The target is a DUF4248 domain-containing protein from Bacteroidales.

Target sequence: MYTNVHSANNYQANLSNRSYGFKELAVLYFPNIAPASASIRLKQWIKDDVELLGSLEETNYHLSNRILTPKQRDLITTTFGSPF

Starting antibody Fv, with VH and VL each numbered sequentially: VH: EVQLQQSGPELVQPGASVKISCKTSGYTYPFPAVHWVKQSHGKSLEWIGGILPRRDTTSYKQSFKDKATLTVDKSSSTAYMELNSLTSEDSAVYYCATDVFYYWGQGTLVTVSA VL: DILLTQSPAILSVSPGERVSFSCRASQSVSDDLHWFQQRINGSPRLLIEYASHSVSGIPSRFSGSGSGTDFTLTINSVESEDIADYYCQQYDNGRSTFGSGTKLEIK

Here is the predicted structure of the unmutated complex.
Amino acid sequence: MYTNVHSANNYQANLSNRSYGFKELAVLYFPNIAPASASIRLKQWIKDDVELLGSLEETNYHLSNRILTPKQRDLITTTFGSPF
Amino acid sequence: EVQLQQSGPELVQPGASVKISCKTSGYTYPFPAVHWVKQSHGKSLEWIGGILPRRDTTSYKQSFKDKATLTVDKSSSTAYMELNSLTSEDSAVYYCATDVFYYWGQGTLVTVSA
Amino acid sequence: DILLTQSPAILSVSPGERVSFSCRASQSVSDDLHWFQQRINGSPRLLIEYASHSVSGIPSRFSGSGSGTDFTLTINSVESEDIADYYCQQYDNGRSTFGSGTKLEIK
């Protein structure tokens, strides 16, 4: 079925099970703008969701952090969906 | 491209209520927060509140808690603000904004006349 | 809530001059301070985020600086299209405050 080829191209490019740079993740969500701008956009998305920020803070996350643990990454991607 | 389209101007009597809309389009990500801002003629911008549809949560500036009610219809991607018990002090342009004030609607003029 | 005080209320300058807008917060907001332009009959437009980061598509003559409680927006060489009101804004924890505004006039 031809639509399955498009679904297969949507075939999961999953995030690796490792730590990610915050900017590294942000560029995946905002690939068409400068990486510094992408970081700001993702930071604003997190700040706009007080419950997400609270959950991240329970894992010792701070908005100035440049590195995300796999758990922190997953909290973000579960909230906003896959960047792929 | 992201667009926020607000409902047209309103002329209302004191004591009445008005409900203005803000339809979002062009988003590929679910459920952005929608913020509302008041601007009286010749005055500065004043934040009213915000609503996050993904969590069904609202926040309000204290002075607007009894004046404004924010709701959203997720199926039509439309946010609403209802202003109650209108007085001449409520005459203003009202803006919606999303993506933490990165995108703005065109504004809705509300005129409360005796 | 945090109070943002902008001064002066009106700036009047000649084309080509350098102009600076001041915003003072009632308590520290770190770098969580943003700048907007609003032309007559227009919607606000985001110029600068996080004190100093220029938004995509904003002319390079606009820049921002400061942290904590004292912030400055600067137009290096004012153009006639810059006639507008300018607002600082703080956003934190799902809540926002706008400054009192500064009107820019061109002589």

The structures and binding effects below, however plausible, are computed predictions rather than measurements.

## Design 1: VH R55S

Q: How would binding shift if the antibody took on VH R55S?

A: It would probably not shift, so the starting antibody remains the working design. Arg55, in CDR-H2, forms salt bridges with target Asp49 and Glu51, whereas serine only grazes Glu51. VH Arg54 also loses touch with target Phe80. A new hydrogen bond from VH Thr57 to Glu51 may help offset these losses.

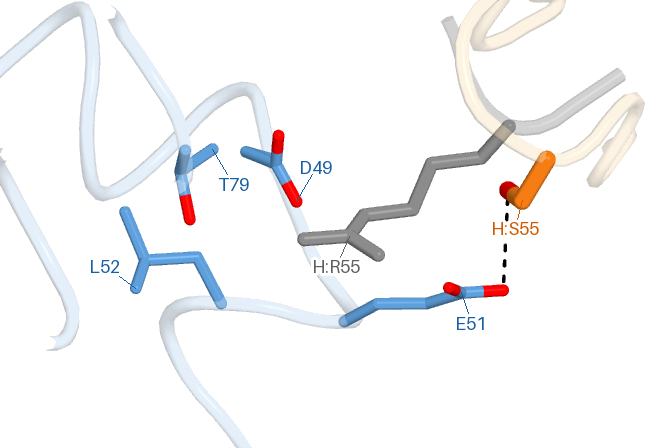
VH R55S near target Asp49 and Glu51, with the old side chain gray, the new one orange and target residues blue. The close-ups each come from a single predicted structure, whose polar contacts are dashed; the description keeps to bonds found in a majority of the models.

## Design 2: VH A33L

Q: Which binds more strongly, VH A33L or the working design?

A: The variant is predicted to, and it becomes the working design. In CDR-H1, Ala33 hardly reaches target Asp48, while the longer leucine rests against it. The pose shifts, bringing VL Tyr91 against target Gln44. VH His35 and Val100 lose their contacts with Asp48, and VL Glu49 loses its salt bridge to target Arg41. A snugger fit may outweigh the lost polar bonds.

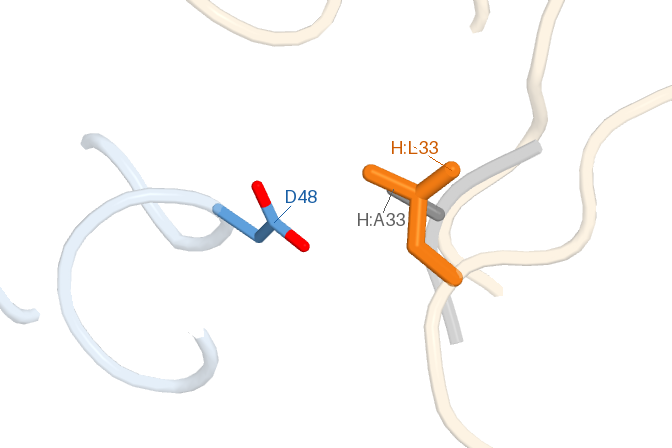
VH A33L beside target Asp48.

## Design 3: VH Y102G

Q: Does the VH Y102G variant hold the target more tightly?

A: Seemingly not; its predicted grip loosens, and Tyr102 stays. This CDR-H3 ring lies against target Arg41, and aromatic rings make good partners for arginine's flat, charged tip. Glycine keeps no steady contact, and the return of the VL Glu49 salt bridge to Arg41 apparently cannot compensate.

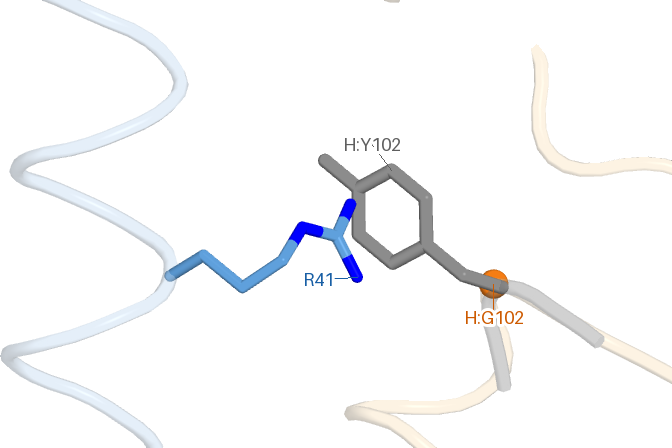
VH Y102G beside target Arg41.

## Design 4: VH D99E

Q: Should I worry that VH D99E might wreck binding?

A: Yes, binding is predicted to worsen, so Asp99 is kept. From CDR-H3, it makes a salt bridge with target Arg41 and a hydrogen bond with Trp45. Glutamate instead leans against target Phe30 and Trp45. The charge is unchanged, but the extra carbon probably carries it out of position.

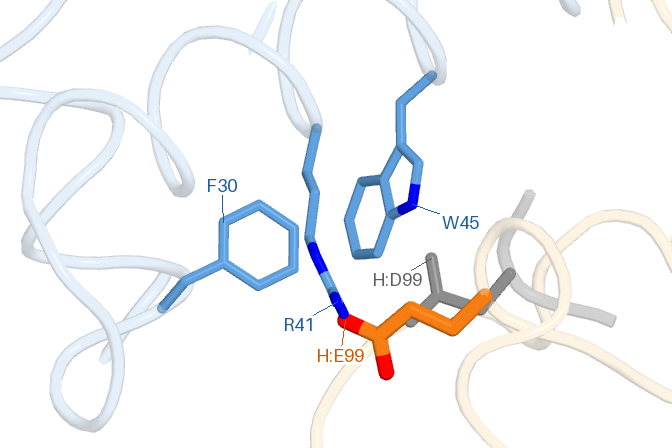
VH D99E among target Phe30, Arg41 and Trp45.

## Design 5: VH V100M

Q: What would VH V100M do to binding?

A: Probably little, and the substitution is not kept. Val100, in CDR-H3, sits against target Gln44. The longer, flexible methionine keeps that contact and reaches target Arg41 as the pose shifts. Touching more of the target brings no predicted gain here.

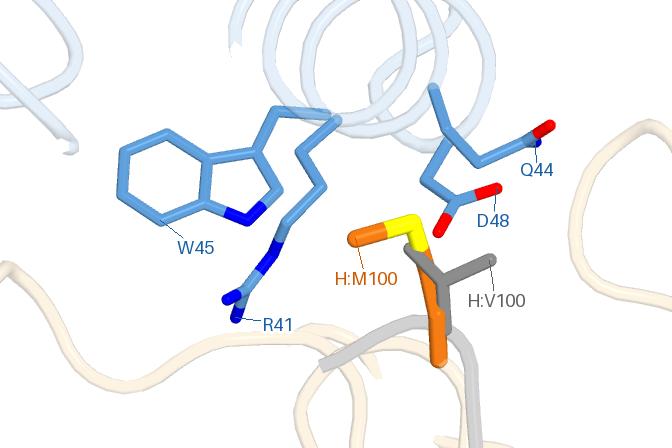
VH V100M with target Arg41, Gln44, Trp45 and Asp48.

## Design 6: VL Y91H

Q: How does VL Y91H rank against the working design?

A: The working design is predicted to bind more strongly and is retained. Tyr91, in CDR-L3, lies against target Gln44 and Asp48 and hydrogen-bonds to Asp48. Histidine merely brushes Gln44, probably because its smaller ring cannot span the same distance.

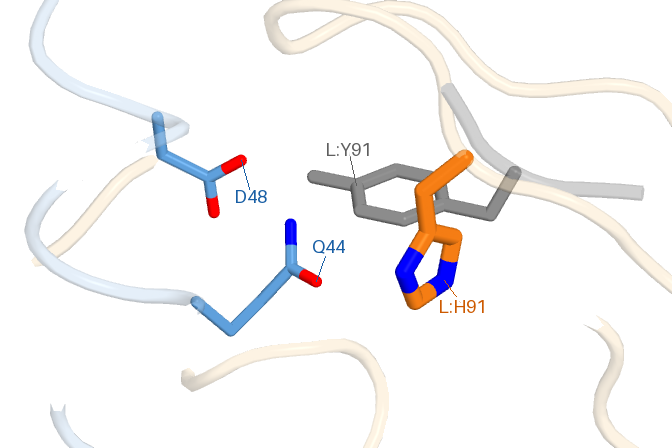
VL Y91H near target Gln44 and Asp48.

## Design 7: VH Y29I

Q: Does VH Y29I give a tighter hold?

A: Seemingly not; the predicted grip stays similar, and the working design stands. VH Tyr29, in CDR-H1, nestles against the target's Tyr29, Trp45 and Pro83, hydrogen-bonding to the backbone of target Tyr29 and Pro83. Isoleucine gives all this up and just skims target Phe80. The contacts do not explain why that costs so little.

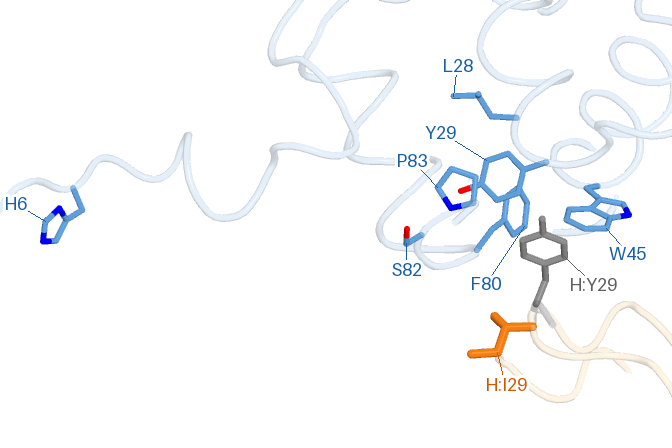
VH Y29I with target residues including Tyr29, Trp45, Phe80 and Pro83.

## Design 8: VH R54D

Q: Is VH R54D a threat to binding?

A: Yes, binding is expected to weaken, so Arg54 remains. This CDR-H2 residue pairs with target Asp49 and lies along Thr79 and Phe80. Aspartate scarcely reaches Thr79, and its negative charge may be repelled by Asp49. New contacts from VH Asp99 to target Trp45 and from the VL Gly94 backbone to target Asp48 do not make up the loss.

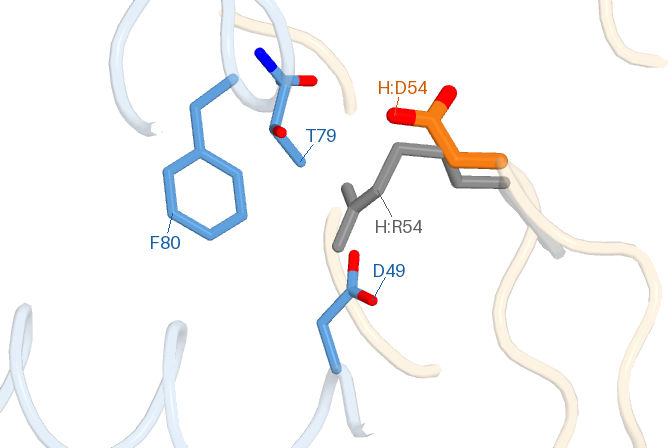
VH R54D near target Asp49, Thr79 and Phe80.

## Design 9: VH R55Y

Q: How would binding respond to VH R55Y?

A: It would likely weaken greatly, and Arg55 stays. Arginine bridges to target Asp49 and Glu51, but with tyrosine the complex cannot be placed reliably, so its contacts are unknown. Since serine is tolerated in the starting antibody, lost charge alone is an unlikely explanation. The rigid, bulky ring may fit poorly.

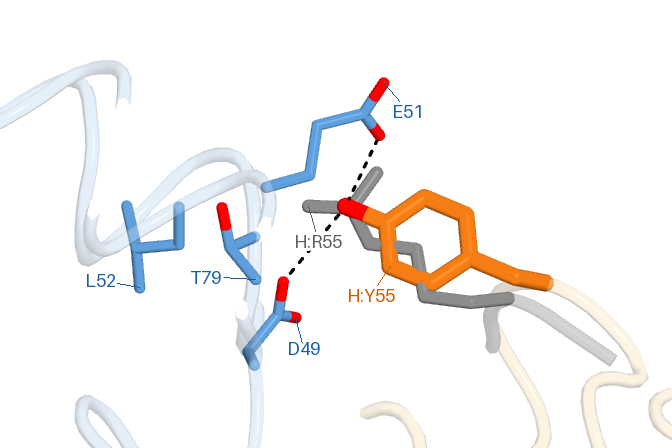
VH R55Y near target Asp49, Glu51, Leu52 and Thr79.

## Design 10: VH Y29E

Q: Which is the stronger binder, VH Y29E or the working design?

A: The working design is predicted to be stronger, so it carries on. Like isoleucine, glutamate abandons the contacts with target Tyr29, Trp45 and Pro83 and only grazes Phe80. The pose shifts, and the VL Gly94 backbone gains a hydrogen bond to target Asp48. Because isoleucine is tolerated, the likelier problem is a negative charge near this largely nonpolar patch.

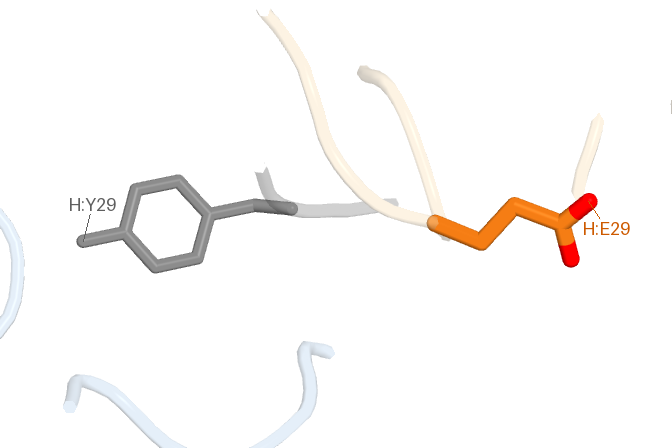
VH Y29E, with the old binder laid onto the new pose and no target residue close enough to draw.

## Design 11: VH V100A

Q: Does the VH V100A variant grip the target more firmly?

A: Seemingly yes, by a large predicted margin, and it becomes the working design. Alanine touches target Gln44 just as valine does, so the contacts do not explain the gain. With methionine offering no benefit, one possibility is that a small side chain lets CDR-H3 settle more comfortably against the target helix.

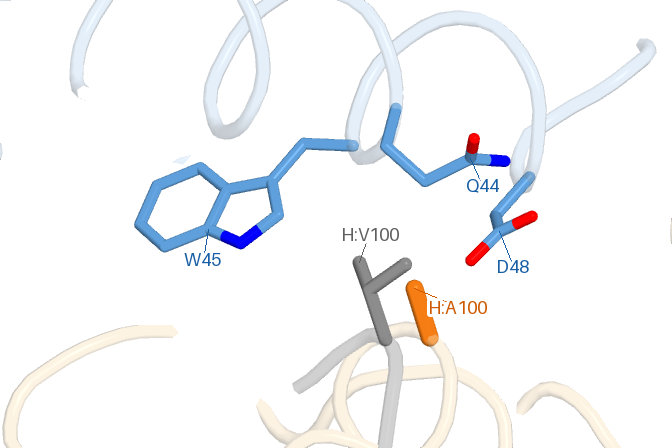
VH V100A beside target Gln44, Trp45 and Asp48.

## Design 12: VL D32H

Q: Should I be concerned about VL D32H?

A: Yes, it is predicted to reduce binding and is set aside. Asp32, in CDR-L1, forms a salt bridge with target Lys47. Histidine lacks the negative charge and hardly meets the lysine, while VL Tyr91 lies less closely against target Asp48. The charge pairing probably matters here.

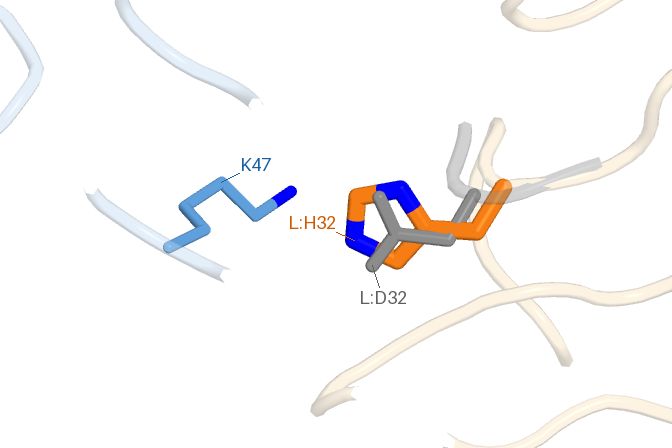
VL D32H beside target Lys47.

## Design 13: VH F31I

Q: How would binding change with VH F31I?

A: It would probably strengthen, and the substitution joins the working design. Neither phenylalanine nor isoleucine at this CDR-H1 position touches the target steadily. Elsewhere, VL His53 in CDR-L2 comes against target Ser37 and hydrogen-bonds to it. The benefit seems indirect, perhaps arising from a change in loop shape.

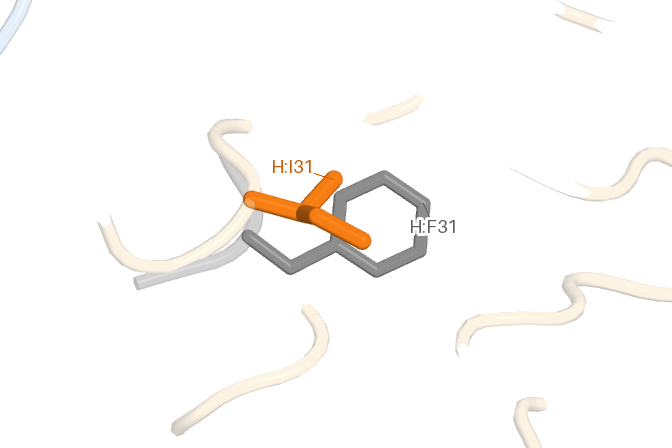
VH F31I, with no target residue close enough to draw.

## Design 14: VH P30F

Q: Between VH P30F and the working design, which binds better?

A: Neither; their predicted binding looks equivalent, so Pro30 is retained. In CDR-H1, proline touches target Phe80, and phenylalanine reaches Trp45 as well. However, neighboring VH Tyr29 pulls away from target Tyr29, Trp45 and Pro83 and meets Gly81 instead. The gains and losses may cancel.

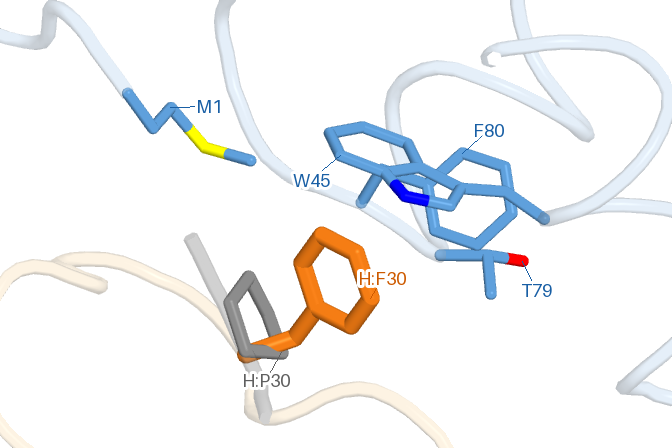
VH P30F with target Met1, Trp45, Thr79 and Phe80.

## Design 15: VH Y102Q

Q: Does VH Y102Q tighten the hold on the target?

A: Seemingly not; the modelled grip loosens, and tyrosine is kept. Glutamine preserves contact with target Arg41 and adds a hydrogen bond to it. VL Glu49 regains its salt bridge to Arg41, but VL His53 lets go of target Ser37. Together with the glycine result, this suggests that the aromatic ring offers something these polar bonds cannot replace.

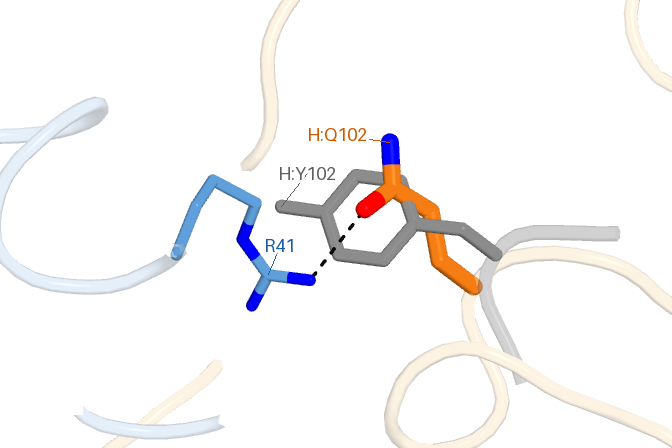
VH Y102Q beside target Arg41.

## What the target favors

The best design overall is Design 13, carrying VH F31I+A33L+V100A. It is predicted to bind far better than the starting antibody, with a confidently modelled interface.

Final sequence: VH: EVQLQQSGPELVQPGASVKISCKTSGYTYPIPLVHWVKQSHGKSLEWIGGILPRRDTTSYKQSFKDKATLTVDKSSSTAYMELNSLTSEDSAVYYCATDAFYYWGQGTLVTVSA VL: DILLTQSPAILSVSPGERVSFSCRASQSVSDDLHWFQQRINGSPRLLIEYASHSVSGIPSRFSGSGSGTDFTLTINSVESEDIADYYCQQYDNGRSTFGSGTKLEIK

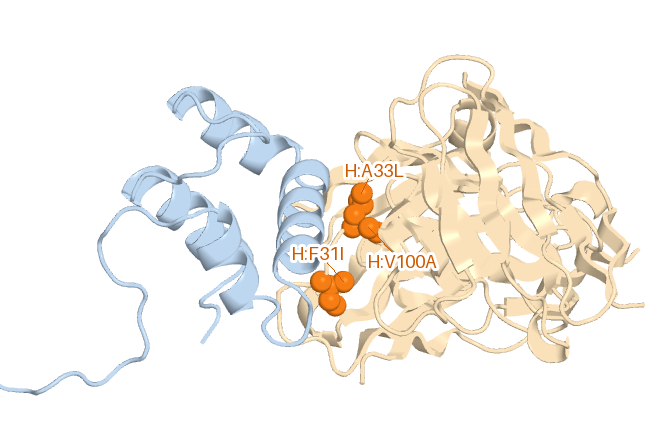
The final complex, with the target pale blue, the binder pale orange and side chains that differ from the start as orange spheres.

Along the target's helical stretch from Arg41 to Asp48, the predictions favor closely matched side chains. Arg41 suits the short acid VH Asp99 and the aromatic VH Tyr102, while Lys47 suits the acidic VL Asp32. Gln44 and Asp48 are best met by VL Tyr91, a small alanine at VH 100 and a larger leucine at VH 33. Nearby, VL Glu49, Tyr50 and His53 cover target Ile40, though their positions are untested.

At the target's Asp49 loop, the predictions favor the positive VH Arg54. VH 55 tolerates arginine or serine, and the nonpolar patch around target Trp45 and Phe80 accepts tyrosine or isoleucine at VH 29 and proline or phenylalanine at VH 30. Away from direct contact, isoleucine is preferred to phenylalanine at VH 31.

The predictions argue against an acid at VH 29 or 54, a longer acid at VH 99, losing the ring at VH 102, histidine at VL 32 or 91 and, most strongly, tyrosine at VH 55.